# Fitting a minibinder to ferrous iron transport protein A

An alanine, with only a methyl group for a side chain, lies on an exposed strand at the centre of this binding site. It belongs to our target, ferrous iron transport protein A from unclassified Candidatus Omnitrophota.

The target sequence, which may be one domain of the protein: MCGVKEVSLVRLKVGHKAKVLDISGGKGLENKLMSMGVYKNKEISKLSHIGLKGPVVIKVGRTILALGHGIAEKIIVEA

The starting design, a 76-residue minibinder: DEDEENIEIKIFPDEDDEEELRKFVEFAVKFLKELGTKPDIEVSENEVRIRAKGITIIVFTPQPERFLRLFERALQ

Predicted complex (target, then binder):
């Protein structure tokens, strides 16, 4: 869509909602994230980023999910 | 039957980064200290499950002993 921007979850602004477009870390990571409620087309909210290169905390439904930086980097969202 | 008092927090560390693991430990400890209650801790093969009144924290890690050791030290 016009104005759609793809960014890594680590670059999403804190306080913003975004839709998951892709998970680039391979089937193993994708399956793990899916079991935690993170999958393509799921809406998530970024709650905080702990330090510049630290963990990323998101909300997915009623669950708070704290992801390692490297894992969050592989989650691509539509901002 | 709805249980709206329980908050579920899932932590998925990057196993290769010790400094990041310590940040996750501090994140978990912060929640527990703010509650002022003693947690109940269950350890299984690939997770550490930490329960306190109103909060469940689940840490998904292939090395639960490593997380638990840091967590208990920080909680003191």
């Amino acid at each position: 869509m016009c104005g759609v921007k793809e960014v890594s979850l680590v670059r999403l602004k804190v306080g913003h909602k975004a839709k998951v477009l892709d998970i680039s870390g391979g089937k193993g990571l994708e399956n793990k994230l899916m079991s935690m409620g993170v999958y393509k087309n799921k809406e998530i909210s970024k709650l905080s980023h702990i330090g510049l290169k630290g963990p990323v905390v998101i909300k997915v439904g009623r669950t708070i999910l704290a992801l390692g930086h490297g894992i969050a980097e592989k989650i691509i969202v539509e901002a | 039957d709805e249980d709206e008092e329980n908050i579920e927090i899932k932590i998925f560390p990057d196993e290769d980064d010790e400094e990041e693991l310590r940040k996750f430990v501090e994140f978990a400890v912060k929640f527990l200290k703010e509650l002022g209650t003693k947690p109940d801790i269950e350890v299984s093969e690939n997770e550490v499950r930490i329960r306190a009144k109103g909060i469940t924290i689940i840490v998904f890690t292939p090395q639960p002993e490593r997380f638990l050791r840091l967590f208990e030290r920080a909680l003191q």

Every structure here is computed, and every verdict on binding is a prediction from a modelled interface, not a measurement.

The binder's first strand runs alongside the target's, with binder Glu8, Lys10 and Phe12 making backbone hydrogen bonds along target Ile64, Ala66 (our alanine) and Gly68. On one side, binder Phe12 and Phe60 meet target Met36. On the other, the binder's first helix lays Glu20, Lys23, Phe24 and Phe27 across a surface that includes target Ile50, Pro55 and Val57.

A script chooses the substitutions. Each design is made from, and compared with, the best so far, which we call the incumbent.

## Design 1: F24T

F24T, in the binder's first helix, is predicted to be severely damaging. In the incumbent, the Phe24 ring covers target Pro55, Ala66, Leu67 and Gly68. With threonine, the binder cannot be placed reliably on the target. A short, polar side chain probably leaves that patch uncovered, and threonine also suits helices poorly. We keep the starting design.

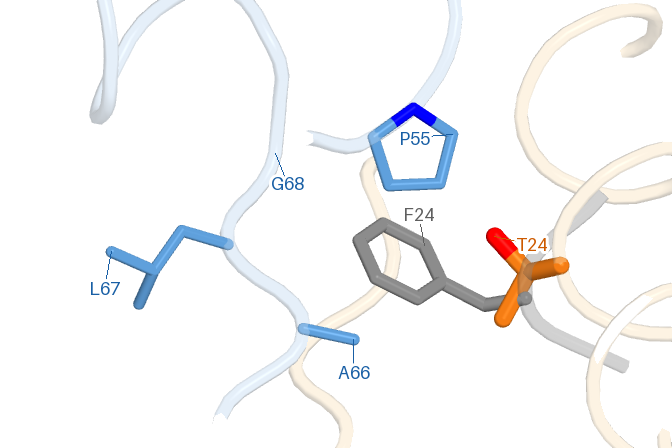
F24T beside target Pro55, Ala66, Leu67 and Gly68, with the old side chain gray, the new one orange and target residues blue. Only one of the repeated predictions is pictured each time, with dashes for its possible hydrogen bonds; the description keeps to bonds found in a majority of the models.

## Design 2: F27N

With F27N, a turn further along the helix, predicted affinity decreases sharply. Binder Phe27 rests against target Ile50, Val57 and Ala66, all hydrocarbon side chains, whereas the asparagine version yields no trustworthy complex. The likely trouble is that a small amide neither fills this space nor finds hydrogen-bond partners there. Phe27 stays.

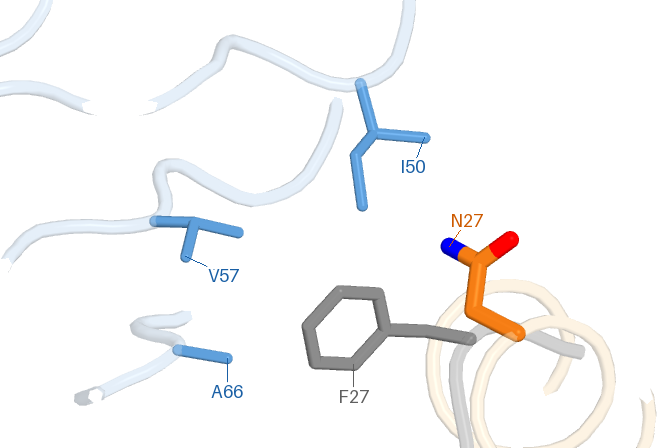
F27N laid onto the incumbent's pose, with target Ile50, Val57 and Ala66.

## Design 3: I11T

Next is I11T, in the binder's first strand, and the modelled interface deteriorates greatly. Ile11 touches target Ala66; after the substitution, the whole binding arrangement is uncertain. Threonine keeps the branched shape that strands favor, so we may infer that what is missed is isoleucine's nonpolar bulk. The incumbent stands.

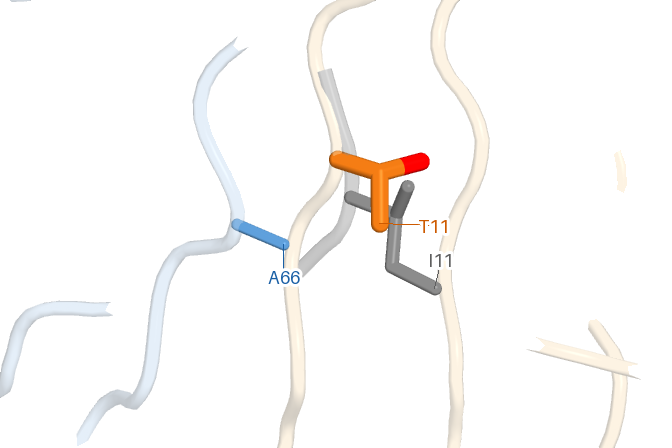
I11T next to target Ala66.

## Design 4: K10M and E20L

Together, K10M in the strand and E20L in the helix are predicted to be damaging. Binder Met10 preserves the lysine's contacts and adds target Met36. Leu20, however, gives up the glutamate's hydrogen bond to the backbone of target His69 and its packing with Pro55 and Gly68, meeting Lys53 instead. Binder Asp14 picks up Gly68 and the His69 backbone. The losses at position 20 are a plausible cause, but the substitutions are not separated, and neither is kept.

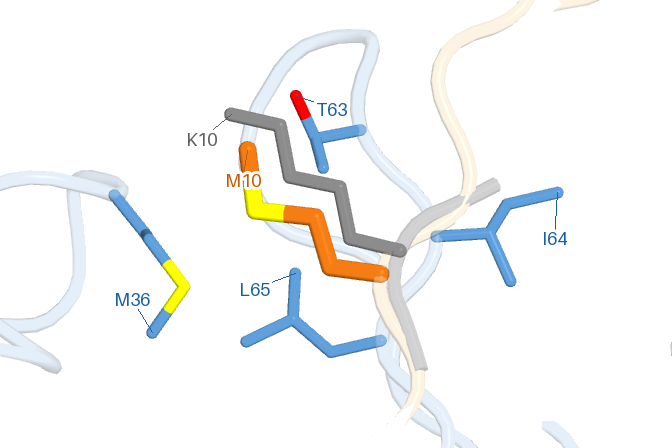
K10M among target Met36, Thr63, Ile64 and Leu65.

## Design 5: K10L and I11P

When K10L and I11P arrive together, predicted affinity decreases steeply. Binder Lys10 normally bonds to the backbone of target Ile64 and Ala66, with Ile11 leaning on Ala66, but this variant has no dependable placement. Proline lacks a backbone amide hydrogen and tends to distort strands, so it may upset the pairing, though leucine could contribute. Both are dropped.

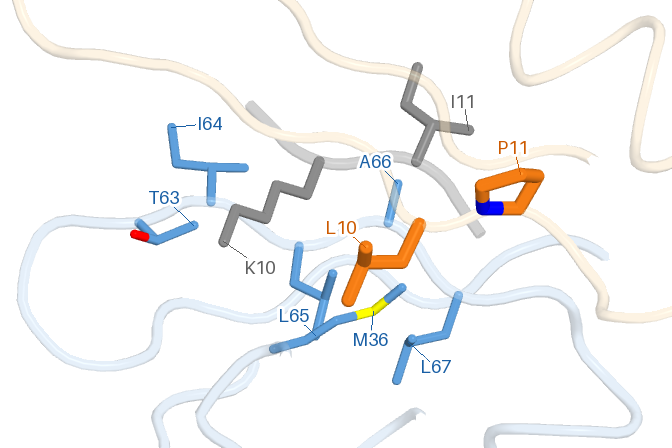
K10L and I11P laid onto the incumbent's pose, with target Met36 and the strand from Thr63 to Leu67.

## Design 6: E8Q

E8Q is predicted to be tolerated, with no clear change. Glutamate or glutamine, this residue of the binder's first strand pairs with target Ile64 through its backbone, which may explain why removing the charge matters little. Without a gain, the incumbent keeps Glu8.

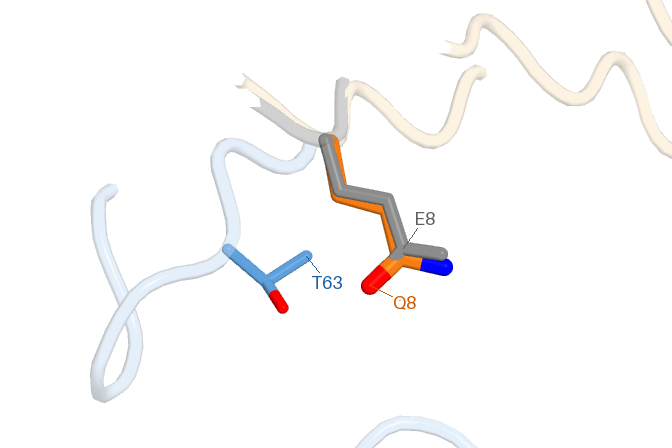
E8Q near target Thr63.

## Design 7: F12K

Under F12K, the modelled interface deteriorates. Binder Phe12 reaches from the strand into a hydrophobic cluster of target Met36, Leu67 and Ile71. Lysine retains the backbone bonds to target Ala66 and Gly68 and still touches Met36 and Ile71, but loses Leu67. Its slender, charged side chain seems a poorer match for the cluster, and we set it aside.

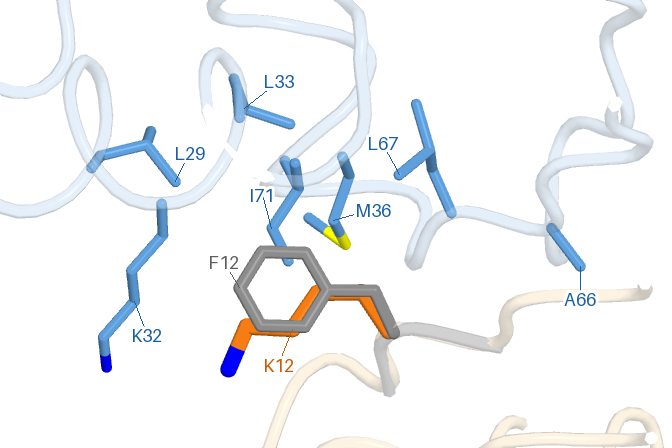
F12K facing target residues including Met36, Leu67 and Ile71.

## Design 8: D14N and F27W

Combining D14N in a loop with F27W in the first helix is predicted to be highly damaging. In the incumbent, Asp14 only grazes target Gly68 and Gly70, while Phe27 sits against target Ile50, Val57 and Ala66. The new complex is too uncertain to read contacts from. Tryptophan may be too bulky here, but we cannot exclude an effect of the loop change. Neither goes forward.

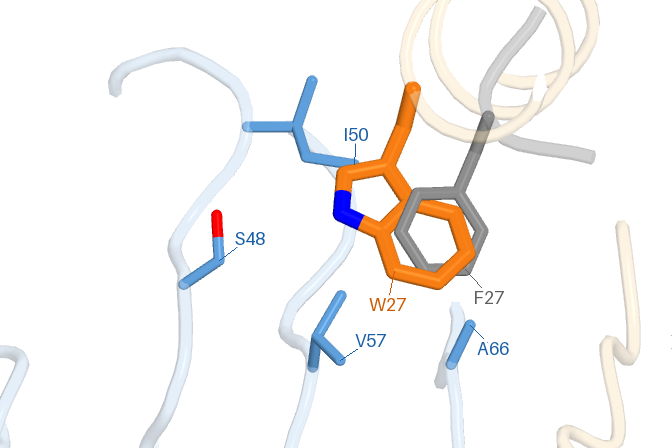
F27W with target Ser48, Ile50, Val57 and Ala66.

## Design 9: F24Y

F24Y adds just a hydroxyl, and predicted affinity decreases. The binder's ring still meets target Pro55, but no longer Ala66, Leu67 or Gly68. Binder Glu20 also loses its packing and its bond to target His69, while binder Asp14 gains target Gly68 and the Gly70 backbone. Perhaps the longer side chain cannot sit where phenylalanine does, and nudges the helix. The incumbent is unchanged.

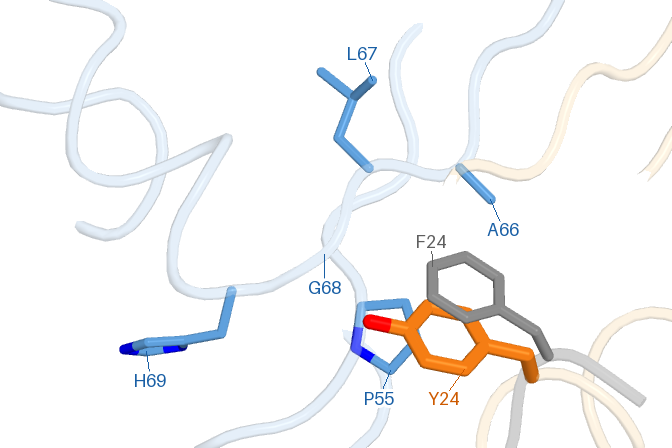
F24Y beside target Pro55 and the stretch from Ala66 to His69.

## Design 10: E20K and V25T

With E20K and V25T, both in the first helix, the modelled interface deteriorates. Glu20's contacts with target Pro55, Gly68 and His69 vanish, and lysine finds no lasting partner, although binder Asp14 engages target Gly68 and Gly70. Lysine cannot accept a hydrogen bond as glutamate can, which may matter. Position 25 stays off the target, but threonine there could weaken the helix. We discard both.

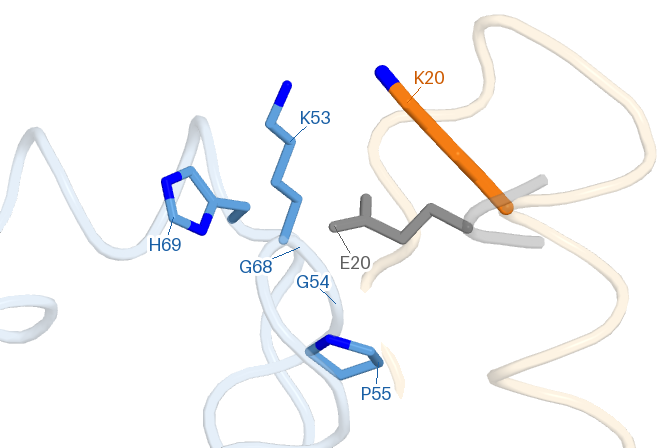
E20K near target Lys53, Pro55, Gly68 and His69.

## Design 11: F12D

F12D is predicted to be damaging. Binder Asp12 keeps the backbone pairing and the contact with target Met36, and even forms a salt bridge with Lys32. Yet it loses phenylalanine's hold on target Leu67 and Ile71. A charge pair apparently does not repay the lost hydrophobic packing, so aspartate is not retained.

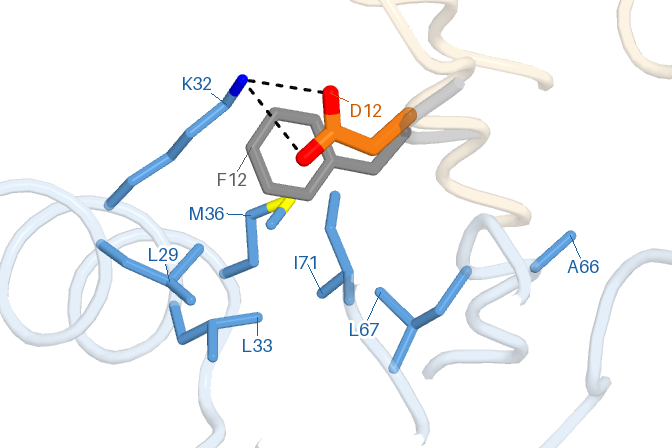
F12D with target Lys32, Met36, Leu67 and Ile71 among its neighbours.

## Design 12: E20R and F60Q

For E20R with F60Q, predicted affinity decreases. Binder Arg20 merely brushes target Lys53, in place of glutamate's packing and its bond to the His69 backbone. On the binder's fourth strand, Phe60 lies against target Met36, whereas Gln60 scarcely reaches Lys32. A new salt bridge from binder Glu5 to target Arg62 does not rescue the design. Either substitution could be responsible, and we keep neither.

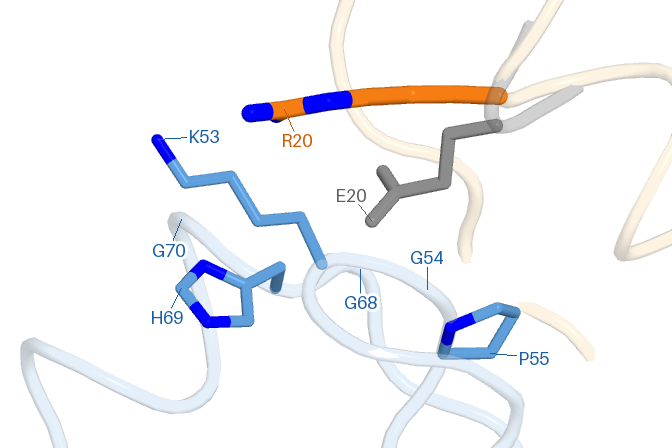
E20R alongside target Lys53, Pro55, Gly68 and His69.

## Design 13: F12L

F12L is predicted to be advantageous. Binder Leu12 preserves phenylalanine's contacts with target Met36, Leu67 and Ile71, keeps the backbone bonds to Ala66 and Gly68, and adds packing against Lys32. Unlike lysine and aspartate, it is nonpolar and holds on to Leu67, and its branched shape may nestle against the target helix better than a flat ring. This design becomes the incumbent.

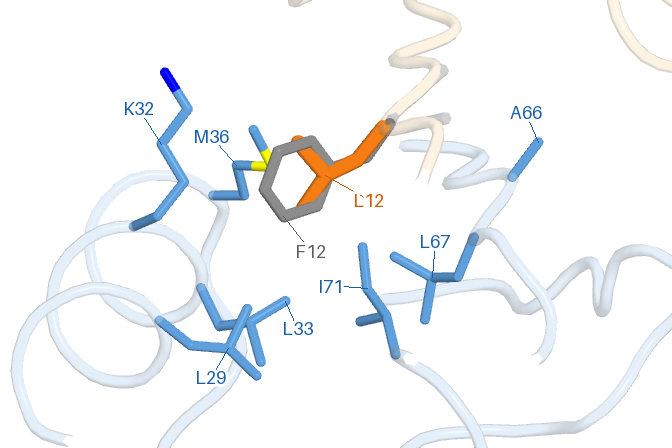
F12L amid target residues including Lys32, Met36, Leu67 and Ile71.

## Design 14: I7L and F24H

On adding I7L and F24H, the modelled interface improves. In the first strand, Leu7 settles against target Ile64, which Ile7 only skims, while binder Ile9 eases away from it. In the helix, His24 keeps the phenyl ring's contacts with target Pro55, Ala66 and Leu67, but not Gly68. Binder Glu8 gains packing with target Thr63, and binder Glu20 with target His69.

Histidine offers a flat ring, which threonine lacks, without tyrosine's length, and that may be why it can be accommodated. We cannot tell which substitution supplies the gain. Both join Leu12 in the new incumbent.

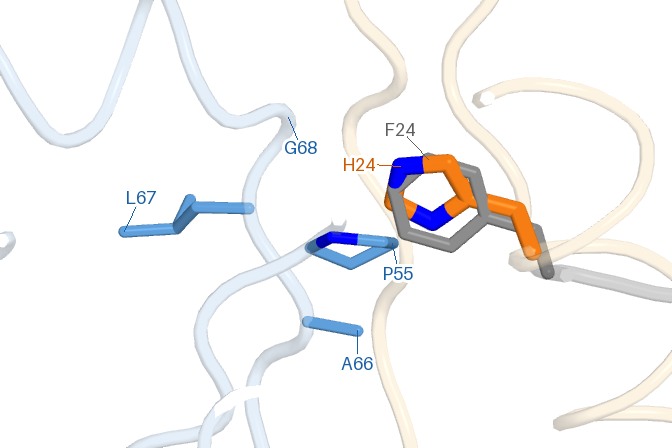
F24H beside target Pro55, Ala66, Leu67 and Gly68.

## Design 15: I41V

I41V leaves predicted affinity about where it is. This position, in the binder's second strand, has no persistent contact with the target before or after, and the fold presumably absorbs the slightly smaller side chain. We stay with Ile41.

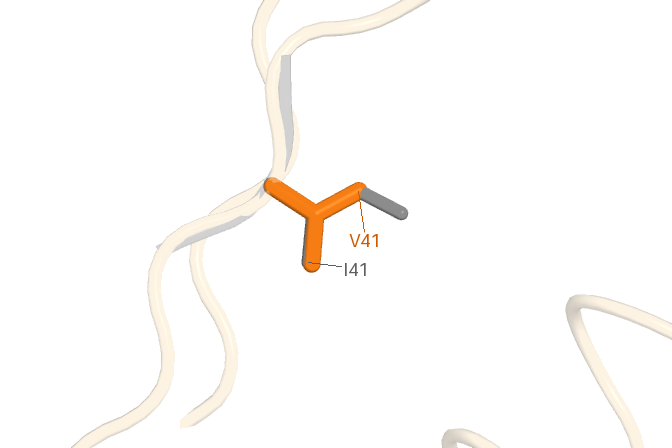
I41V, with no target residue close enough to draw.

## Design 16: D17S

With D17S, the modelled interface holds steady. Neither aspartate nor serine engages the target from this binder loop, so the charge appears dispensable for predicted binding. The incumbent retains Asp17.

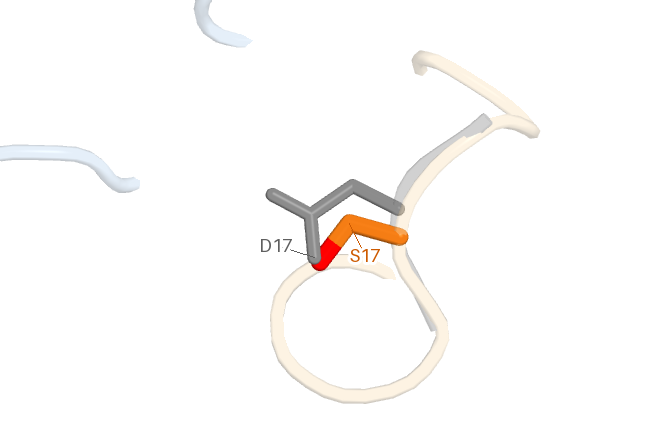
D17S, with no target residue within drawing range.

## Design 17: K23D

K23D reverses a charge in the first helix and is predicted to be tolerated. Aspartate lies against target Ile50 and Pro55, just as lysine does. Those partners are uncharged, and the contact may depend mostly on atoms near the binder's backbone. The substitution is not adopted.

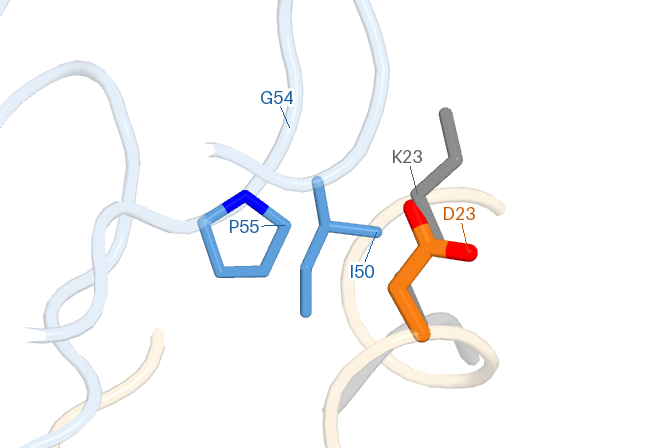
K23D near target Ile50, Gly54 and Pro55.

## Design 18: I9V and K23D

Pairing I9V with K23D makes little difference to predicted affinity. Binder position 9 has only a glancing contact with target Ile64, as isoleucine or valine, and Asp23 again keeps target Ile50 and Pro55. There seems little to gain or lose, and the incumbent remains.

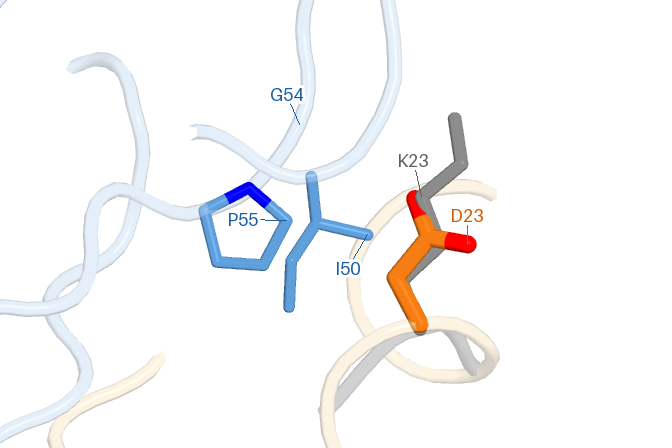
K23D, in the design that also carries I9V, with target Ile50, Gly54 and Pro55.

## Design 19: K23D and A74E

K23D with A74E is predicted to be tolerated, on a par with the incumbent. Asp23 maintains the contacts with target Ile50 and Pro55, while position 74, in the binder's second helix, has no stable target partner as alanine or glutamate. Neither is carried forward.

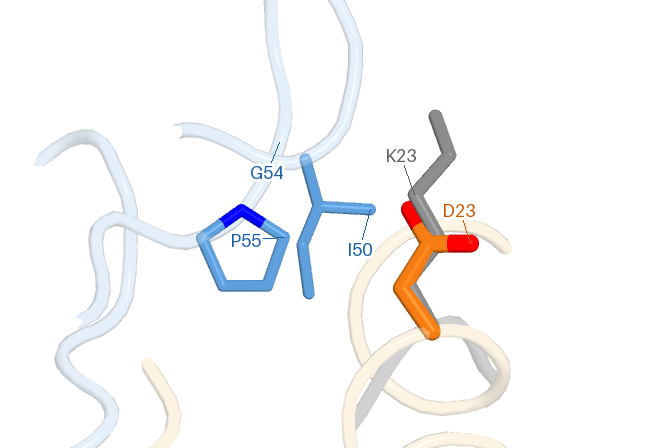
K23D, in the design that also carries A74E, with target Ile50, Gly54 and Pro55.

## What this target wants

The best design overall is design 14, carrying I7L, F12L and F24H. Its interface is modelled with confidence, and its predicted binding is far better than the starting design's.

Its sequence: DEDEENLEIKILPDEDDEEELRKHVEFAVKFLKELGTKPDIEVSENEVRIRAKGITIIVFTPQPERFLRLFERALQ

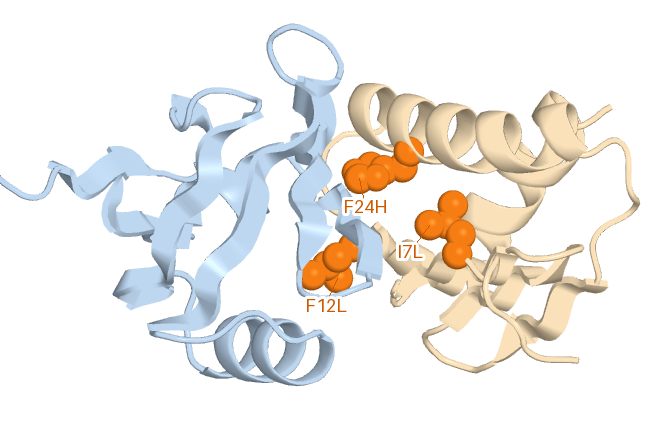
The whole final complex, with the target pale blue, the binder pale orange and the side chains changed by I7L, F12L and F24H as orange spheres.

The predictions favor an unbroken binder strand, with positions 8, 10 and 12 bonded to the backbone of target Ile64, Ala66 and Gly68. Position 11 does best with isoleucine over target Ala66; avoid threonine and probably proline. At position 12, they favor a nonpolar side chain for the target's Met36, Leu67 and Ile71 cluster, with leucine ahead of phenylalanine and either charge behind.

On the binder's helix, they favor a compact ring at position 24, phenylalanine or histidine, over threonine or tyrosine. Histidine's advantage is seen only alongside Leu7, which meets target Ile64. Position 27 does best with phenylalanine against target Ile50, Val57 and Ala66; avoid asparagine and possibly tryptophan. Binder Glu20, bonded to the target's His69 backbone, and binder Phe60, against target Met36, look worth keeping, though that evidence comes from paired substitutions.

The side chains at binder positions 8, 9, 17, 23, 41 and 74 accept the changes tried. Above all, the predictions favor preserving the strand pairing and covering the nonpolar patches on either side with closely fitting side chains, without trading that packing for a salt bridge.